Client: The target is an HNH nuclease domain-containing protein from Burkholderiales: MERGSGWMAKRERVALRHGYRCAACDRVLMPGAWECDHIVPREQGGSNAESNLQPLCKDPCHREKSAREAHQRAKG

The starting nanobody, numbered sequentially along its chain, is: QVQLVESGGGLVQAGGSLRLSCAASGFTFSTKSMYWYRQAPGKEREWVAAIYRVGDTTEYADSVKGRFTISRDNAKNTVYLQMNSLKPEDTAVYYCYVMDFGSYWGQGTQVTVSA

The two are predicted to dock like this:
Amino acid sequence: MERGSGWMAKRERVALRHGYRCAACDRVLMPGAWECDHIVPREQGGSNAESNLQPLCKDPCHREKSAREAHQRAKG
Amino acid sequence: QVQLVESGGGLVQAGGSLRLSCAASGFTFSTKSMYWYRQAPGKEREWVAAIYRVGDTTEYADSVKGRFTISRDNAKNTVYLQMNSLKPEDTAVYYCYVMDFGSYWGQGTQVTVSA
């Protein structure tokens, strides 16, 4: 199975479903500057299904969510 | 500050129904996708249902499709999960989720389905 083409279609569907806006800050998703974010992180058992993905701008929204998750892991 | 408060859980016999509510505050409710997740003891938190900002389109996990219905009421800032034909395997703490400059989870509401 071609992982790249299936994954790119998934990214596009996720973005479309969210109106091509960051789920956190509502800014328009700029090419090359956003990520598909796992709502429940993979390390906490989150799936790669589209329903567990949301678009976040890389900076600051994705970076801040990632930092909070790393902090919670260190505490726990 | 974003707050999510789930309610409507309880003990019900298999085949019964419950309606969960998630009261939301501290963000612009009508512009956000909203989600239900659940977590049974000793298991990972798993996605159950979503209602998306675009067109209020809905999606469901295969295990609940046809039995559960997610809906929202923008006048009340509330998301609902109507759960019908409940099974013992639906037993879990149910959480609502929203993203708004950070991940926010409610405290959860316990649903227990007896055989």

Consultant: Every structure and binding outcome here is a computer prediction, not a measurement.

Client: In the binder's CDR1, K32 hydrogen-bonds to the backbone of target A23, and S33 grazes target H18. Would K32S+S33Y be a stronger or a weaker candidate?

Consultant: Much weaker, the predictions suggest, with no reliable bound arrangement. Serine is probably too short to replace lysine's hydrogen bond, and tyrosine may crowd H18.

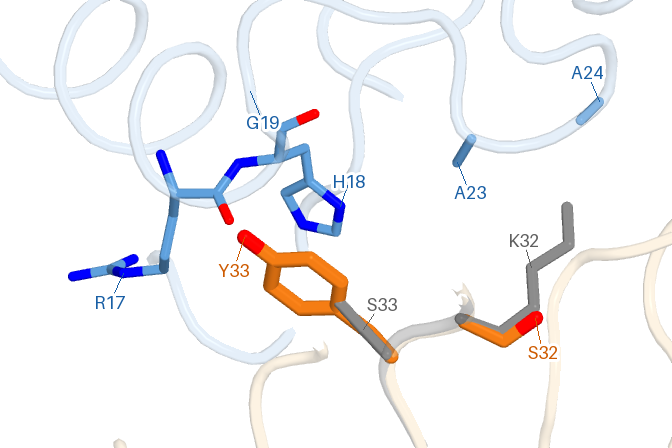
K32S+S33Y laid onto the earlier pose near target H18 and A23, with old side chains gray, new ones orange and target residues blue. Each close-up shows one of several predicted models, with close polar atoms joined by dashes; the discussion ignores those that don't recur across predictions.

Client: Will S33D+S103T let the binder engage more strongly? Besides S33 beside target H18, it changes CDR3's S103, which brushes target K65 and R68.

Consultant: No, less strongly by prediction, and its placement is uncertain. Such faint original contacts don't explain the drop. The starting design remains the baseline.

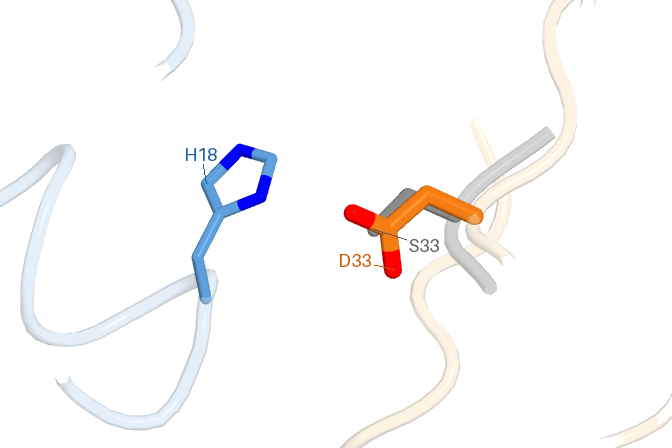
S33D beside target H18.

Client: CDR2's V54 rests against target R17 and H18. CDR3's F101 lies on target A24 and C25, with a backbone-to-backbone hydrogen bond to A24. In what direction, if any, would V54P+F101Y move binding?

Consultant: Upward, in the prediction, so this becomes the baseline. P54 keeps H18 but leaves R17. Y101 trades A24 for target C61, keeps C25 and makes a backbone hydrogen bond to target R68. Binder Y52 gains contact with H18 as binder R53 loses it, and binder E59 settles against R17. Proline may stiffen CDR2 while tyrosine preserves the aromatic ring, but neither can be credited alone.

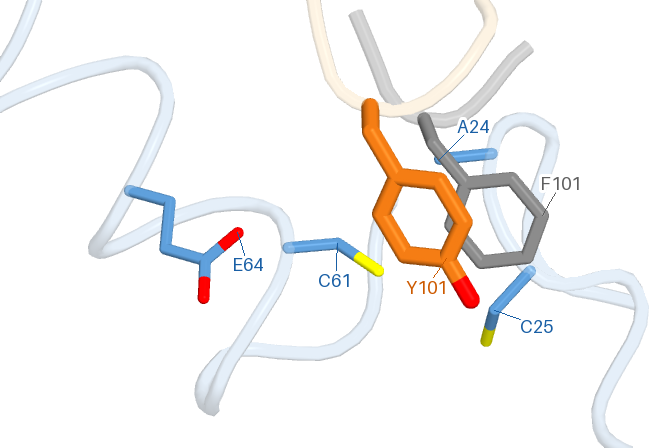
F101Y with target A24, C25, C61 and E64.

Client: How does Y52I+G102V fare against that baseline? CDR2's Y52 leans on target R17 and H18, while CDR3's G102 just reaches target R68.

Consultant: It is predicted to fare far worse, with no convincing pose. Isoleucine lacks the flat ring that suits arginine and histidine neighbours, and valine may restrict a loop that glycine left flexible.

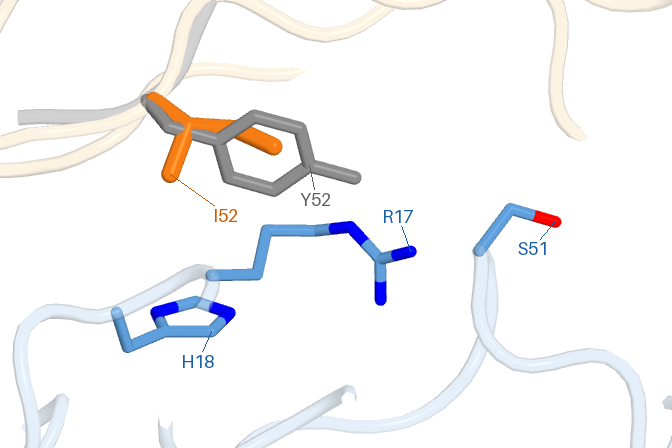
Y52I overlaid on the earlier pose, with target R17, H18 and S51.

Client: CDR1's Y35 now hydrogen-bonds to target H18 and sits against target I39; binder S103 skims I39 and K65. Is binding lost with Y35R+S103T?

Consultant: Yes, predicted binding declines sharply, and no dependable complex emerges. Arginine plausibly brings an unwelcome charge beside hydrophobic I39, though the threonine could contribute too.

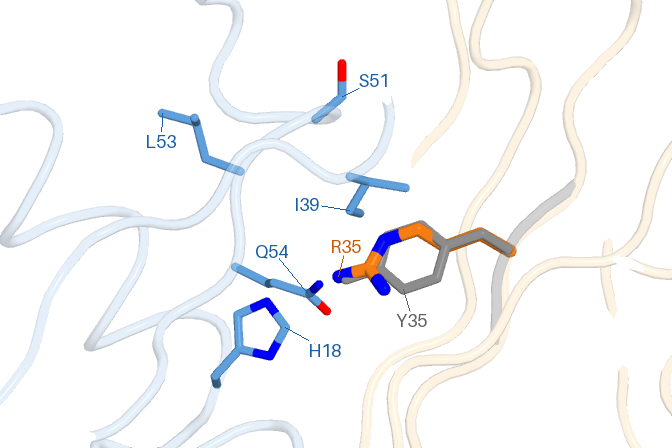
Y35R overlaid on the earlier pose, with target H18, I39 and Q54.

Client: Would Y52H+S103Y make a stronger or weaker candidate? It replaces the binder's tyrosine on target R17 and H18, and its serine near target I39 and K65.

Consultant: Far weaker, it seems from the modelling, which cannot place it reliably. Histidine's smaller, more polar ring may cover the target helix poorly, and tyrosine may be too bulky at 103.

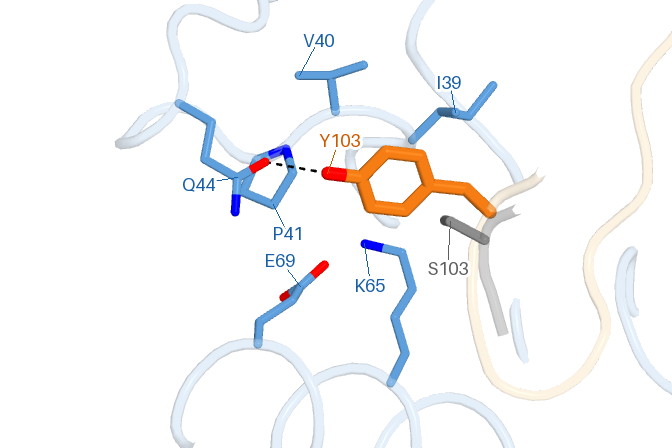
S103Y with target I39, V40, K65 and E69.

Client: In CDR3, Y97 presses on target I39 and hydrogen-bonds to target Q54, while D100 hardly meets target A24. Will Y97M+D100L strengthen engagement?

Consultant: No, it is expected to engage much less strongly, without a settled pose. Methionine could supply hydrophobic contact but lacks tyrosine's hydroxyl for Q54. Leucine at 100 may also disturb the loop.

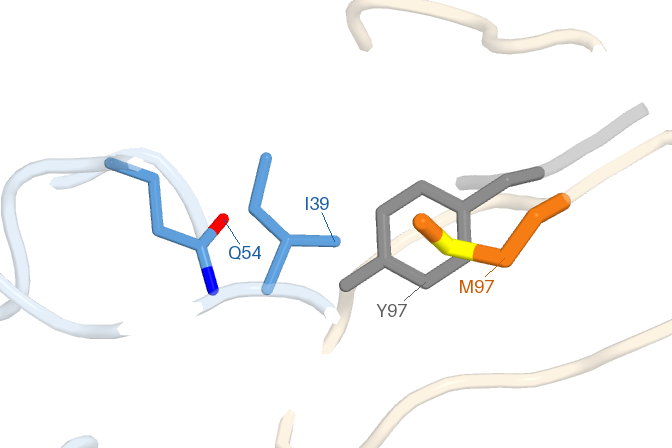
Y97M with target I39 and Q54.

Client: Which way would Y52W+Y101L move binding? Binder Y52 covers target R17 and H18; binder Y101 contacts target C25, C61 and R68.

Consultant: Steeply downward, by prediction, leaving the pose unresolved. Tryptophan may be too large at 52, so aromatic character alone might not suffice, while leucine removes the ring beside the cysteines.

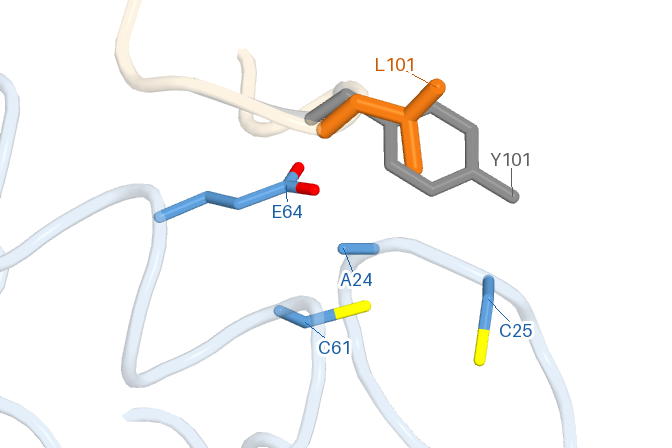
Y101L with target A24, C25, C61 and E64.

Client: CDR2's R53 forms a salt bridge with target D26, near the like-charged target R21. CDR3's M99 nestles among target A23, A24, Q54, L56 and K65. How does R53P+M99Y compare with the baseline?

Consultant: It fares much worse in the predictions, with no trustworthy placement. Proline cannot keep the salt bridge, and a rigid tyrosine may not fit where flexible methionine does.

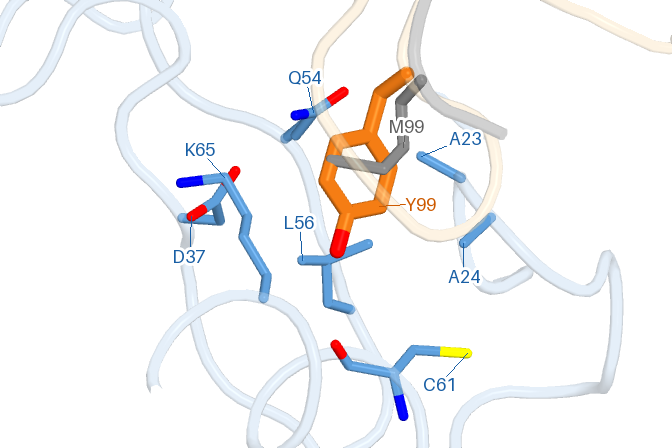
M99Y overlaid on the earlier pose, with target A23, A24, Q54, L56 and K65.

Client: Binder G102 only brushes target R68, and S103 has glancing contact with target I39 and K65. Is binding lost with G102R+S103E?

Consultant: No, a large gain is predicted, and both substitutions join the baseline. E103 lies against K65 and forms a salt bridge with R68, while R102 rests on R68 despite their like charges. Binder P54 adds target G19, and Y101 regains its backbone bond to A24 but leaves C61. Binder K32 loses a hydrogen bond to A24's backbone. Glutamate plausibly complements this positive helix and offsets the neighbouring arginines' repulsion, though the substitutions' effects aren't separated.

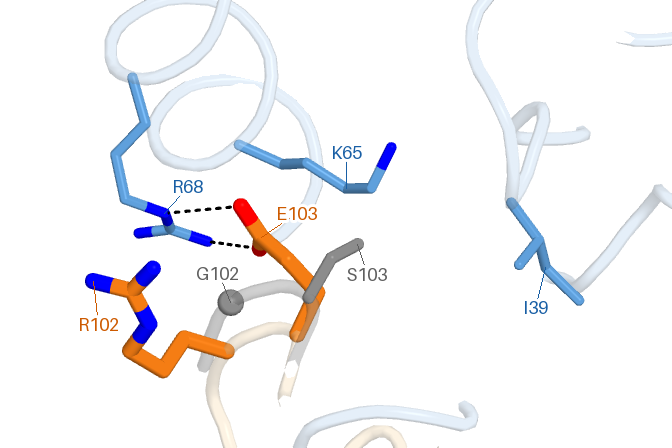
G102R+S103E with target I39, K65 and R68.

Client: Would D100N+E103S be stronger or weaker? Binder D100 grazes target A24, and E103 has those contacts with target K65 and R68.

Consultant: Weaker, according to the prediction. N100 still grazes A24, and binder K32 recovers its bond to that residue's backbone, but S103 only skims K65 and the salt bridge is gone. That points to the glutamate's value, although D100N removes a negative charge too.

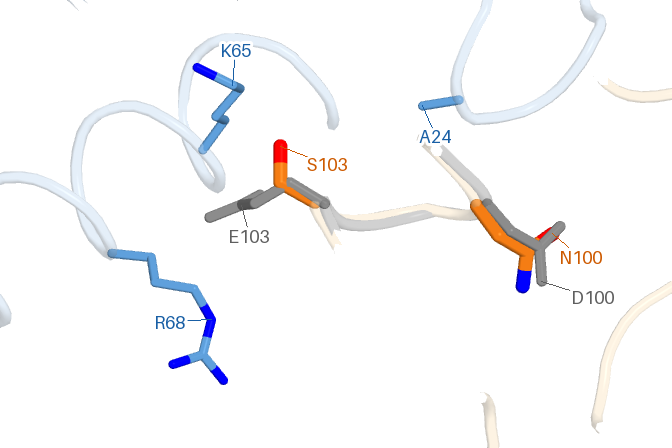
D100N+E103S with target A24, K65 and R68.

Client: Will R53P+M99Y strengthen engagement on this baseline? Binder R53 now only brushes target R17 and H18, while M99 retains target A23, A24, Q54, L56 and K65.

Consultant: No, modelled binding is again far weaker, with no reliable pose. There is no D26 salt bridge to lose this time, so suspicion shifts toward M99Y, though proline could still distort CDR2.

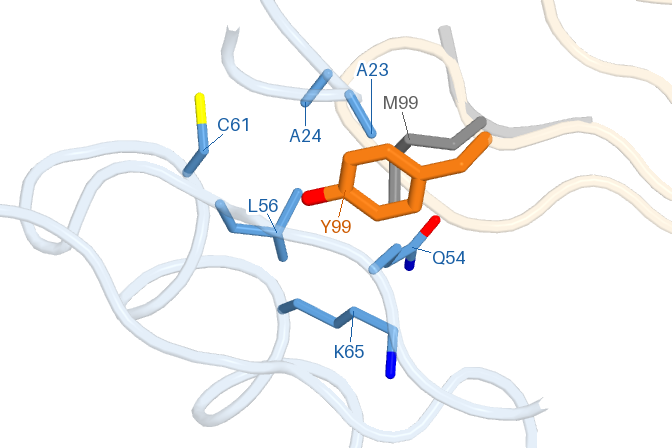
M99Y overlaid on the earlier pose, with target A23, A24, Q54, L56, C61 and K65.

Client: In what direction would Y97T+M99L move binding? Binder Y97 bridges target I39 and Q54, and M99 fills the space by target A24, L56 and K65.

Consultant: Far downward, in the model, with the arrangement left uncertain. Threonine has a hydroxyl but probably cannot reach Q54, and branched leucine may not follow methionine's path.

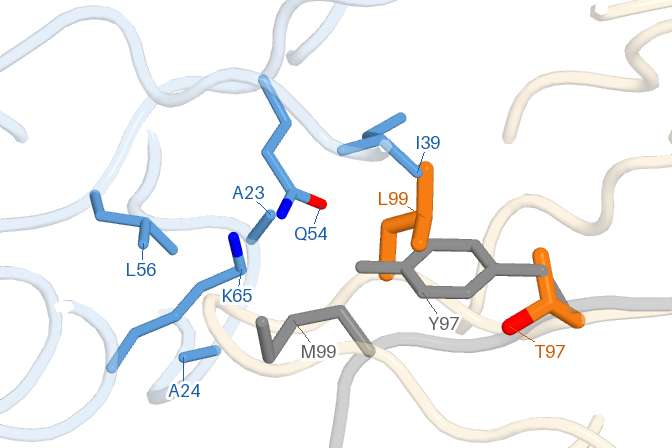
Y97T+M99L overlaid on the earlier pose, with target A24, I39, Q54, L56 and K65.

Client: How does Y97G+Y101K fare? Binder Y97 holds target I39 and Q54; Y101 rests on target C25 and bonds to A24's backbone.

Consultant: Its predicted binding is much worse, and no clear pose appears. Glycine removes the side chain serving I39 and Q54, while lysine replaces a ring with a positive charge near an already basic helix. Either could be costly.

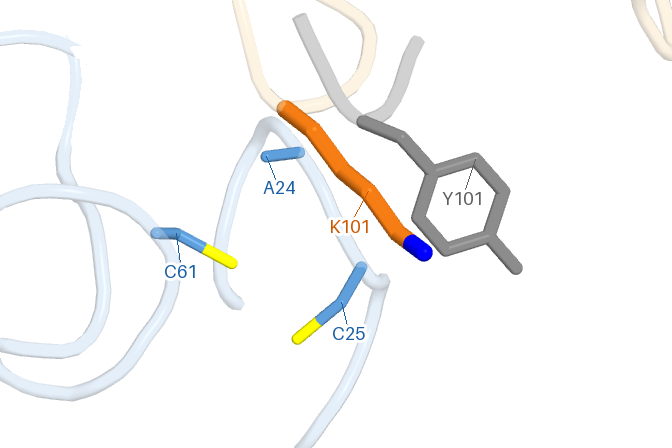
Y101K overlaid on the earlier pose, with target A24, C25 and C61.

Client: Is binding lost with Y35L+Y101P? Binder Y35 sits on target I39, and Y101 has its C25 contact and backbone bond to target A24.

Consultant: Yes, predicted binding falls heavily, and the binder shifts. L35 contacts target I39 and V40, and P101 touches A24 and C25 without the hydrogen bond, as fits proline's lack of a backbone NH. Binder framework residue Y37 loses target I39, V40 and N52, bonding to Q44 instead. Binder K32 gains a bond to A24's backbone and a salt bridge with target D26, but these apparently cannot compensate.

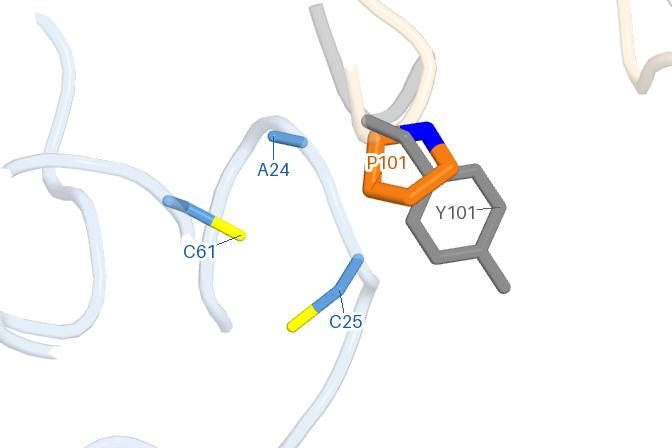
Y101P with target A24, C25 and C61.

Client: Would M99V+R102I be a stronger or weaker candidate? Binder M99 spans target A23, A24, Q54, L56 and K65, and R102 lies against the like-charged target R68.

Consultant: Much weaker, the prediction says, with no secure placement. Valine probably falls short of methionine's reach. Isoleucine removes a charge repulsion, but its branching may suit the loop poorly.

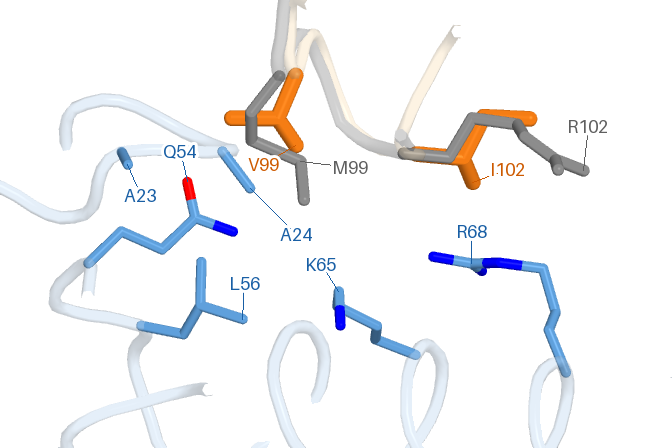
M99V+R102I with target A23, A24, Q54, L56, K65 and R68.

Client: Which design comes out best overall?

Consultant: The one carrying V54P+F101Y+G102R+S103E, predicted to bind far better than the start, with a confidently modelled interface: QVQLVESGGGLVQAGGSLRLSCAASGFTFSTKSMYWYRQAPGKEREWVAAIYRPGDTTEYADSVKGRFTISRDNAKNTVYLQMNSLKPEDTAVYYCYVMDYREYWGQGTQVTVSA

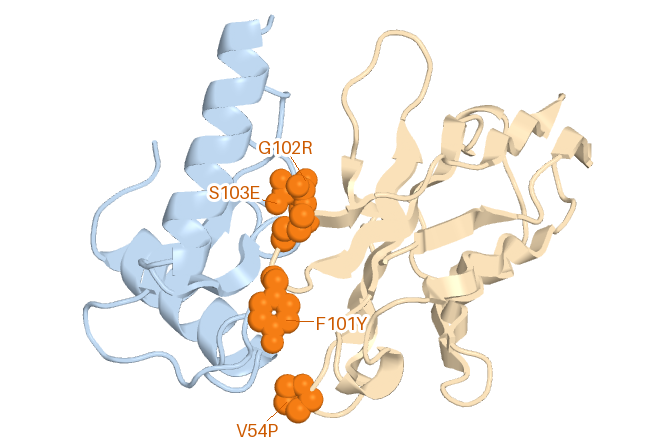
The whole final complex, with the target pale blue, the binder pale orange and side chains that differ from the start as orange spheres.

Client: What does this target want from a binder?

Consultant: The predictions favor aromatic cover for target I39 and V40, supplied by binder Y35, Y37, Y97 and W105, with Y37 and Y97 also hydrogen-bonding to target N52 and Q54. They favor slender, flexible methionine at 99, and an aromatic residue at 101 whose backbone can bond to target A24. Around target R17 and H18, they favor binder Y52 and P54, with E59 pairing with R17. At target K65 and R68, they favor glutamate at 103 alongside arginine at 102.

Binder K32's bond to target A23, and the framework contacts of E44 and W47 with target G45 and S51, also persist in the best design. The predictions discourage replacing the tyrosines at 35, 52 and 97, putting branched or aromatic residues at 99, or losing the ring at 101. Because every variant changes a pair of residues, these preferences remain inferences about individual positions.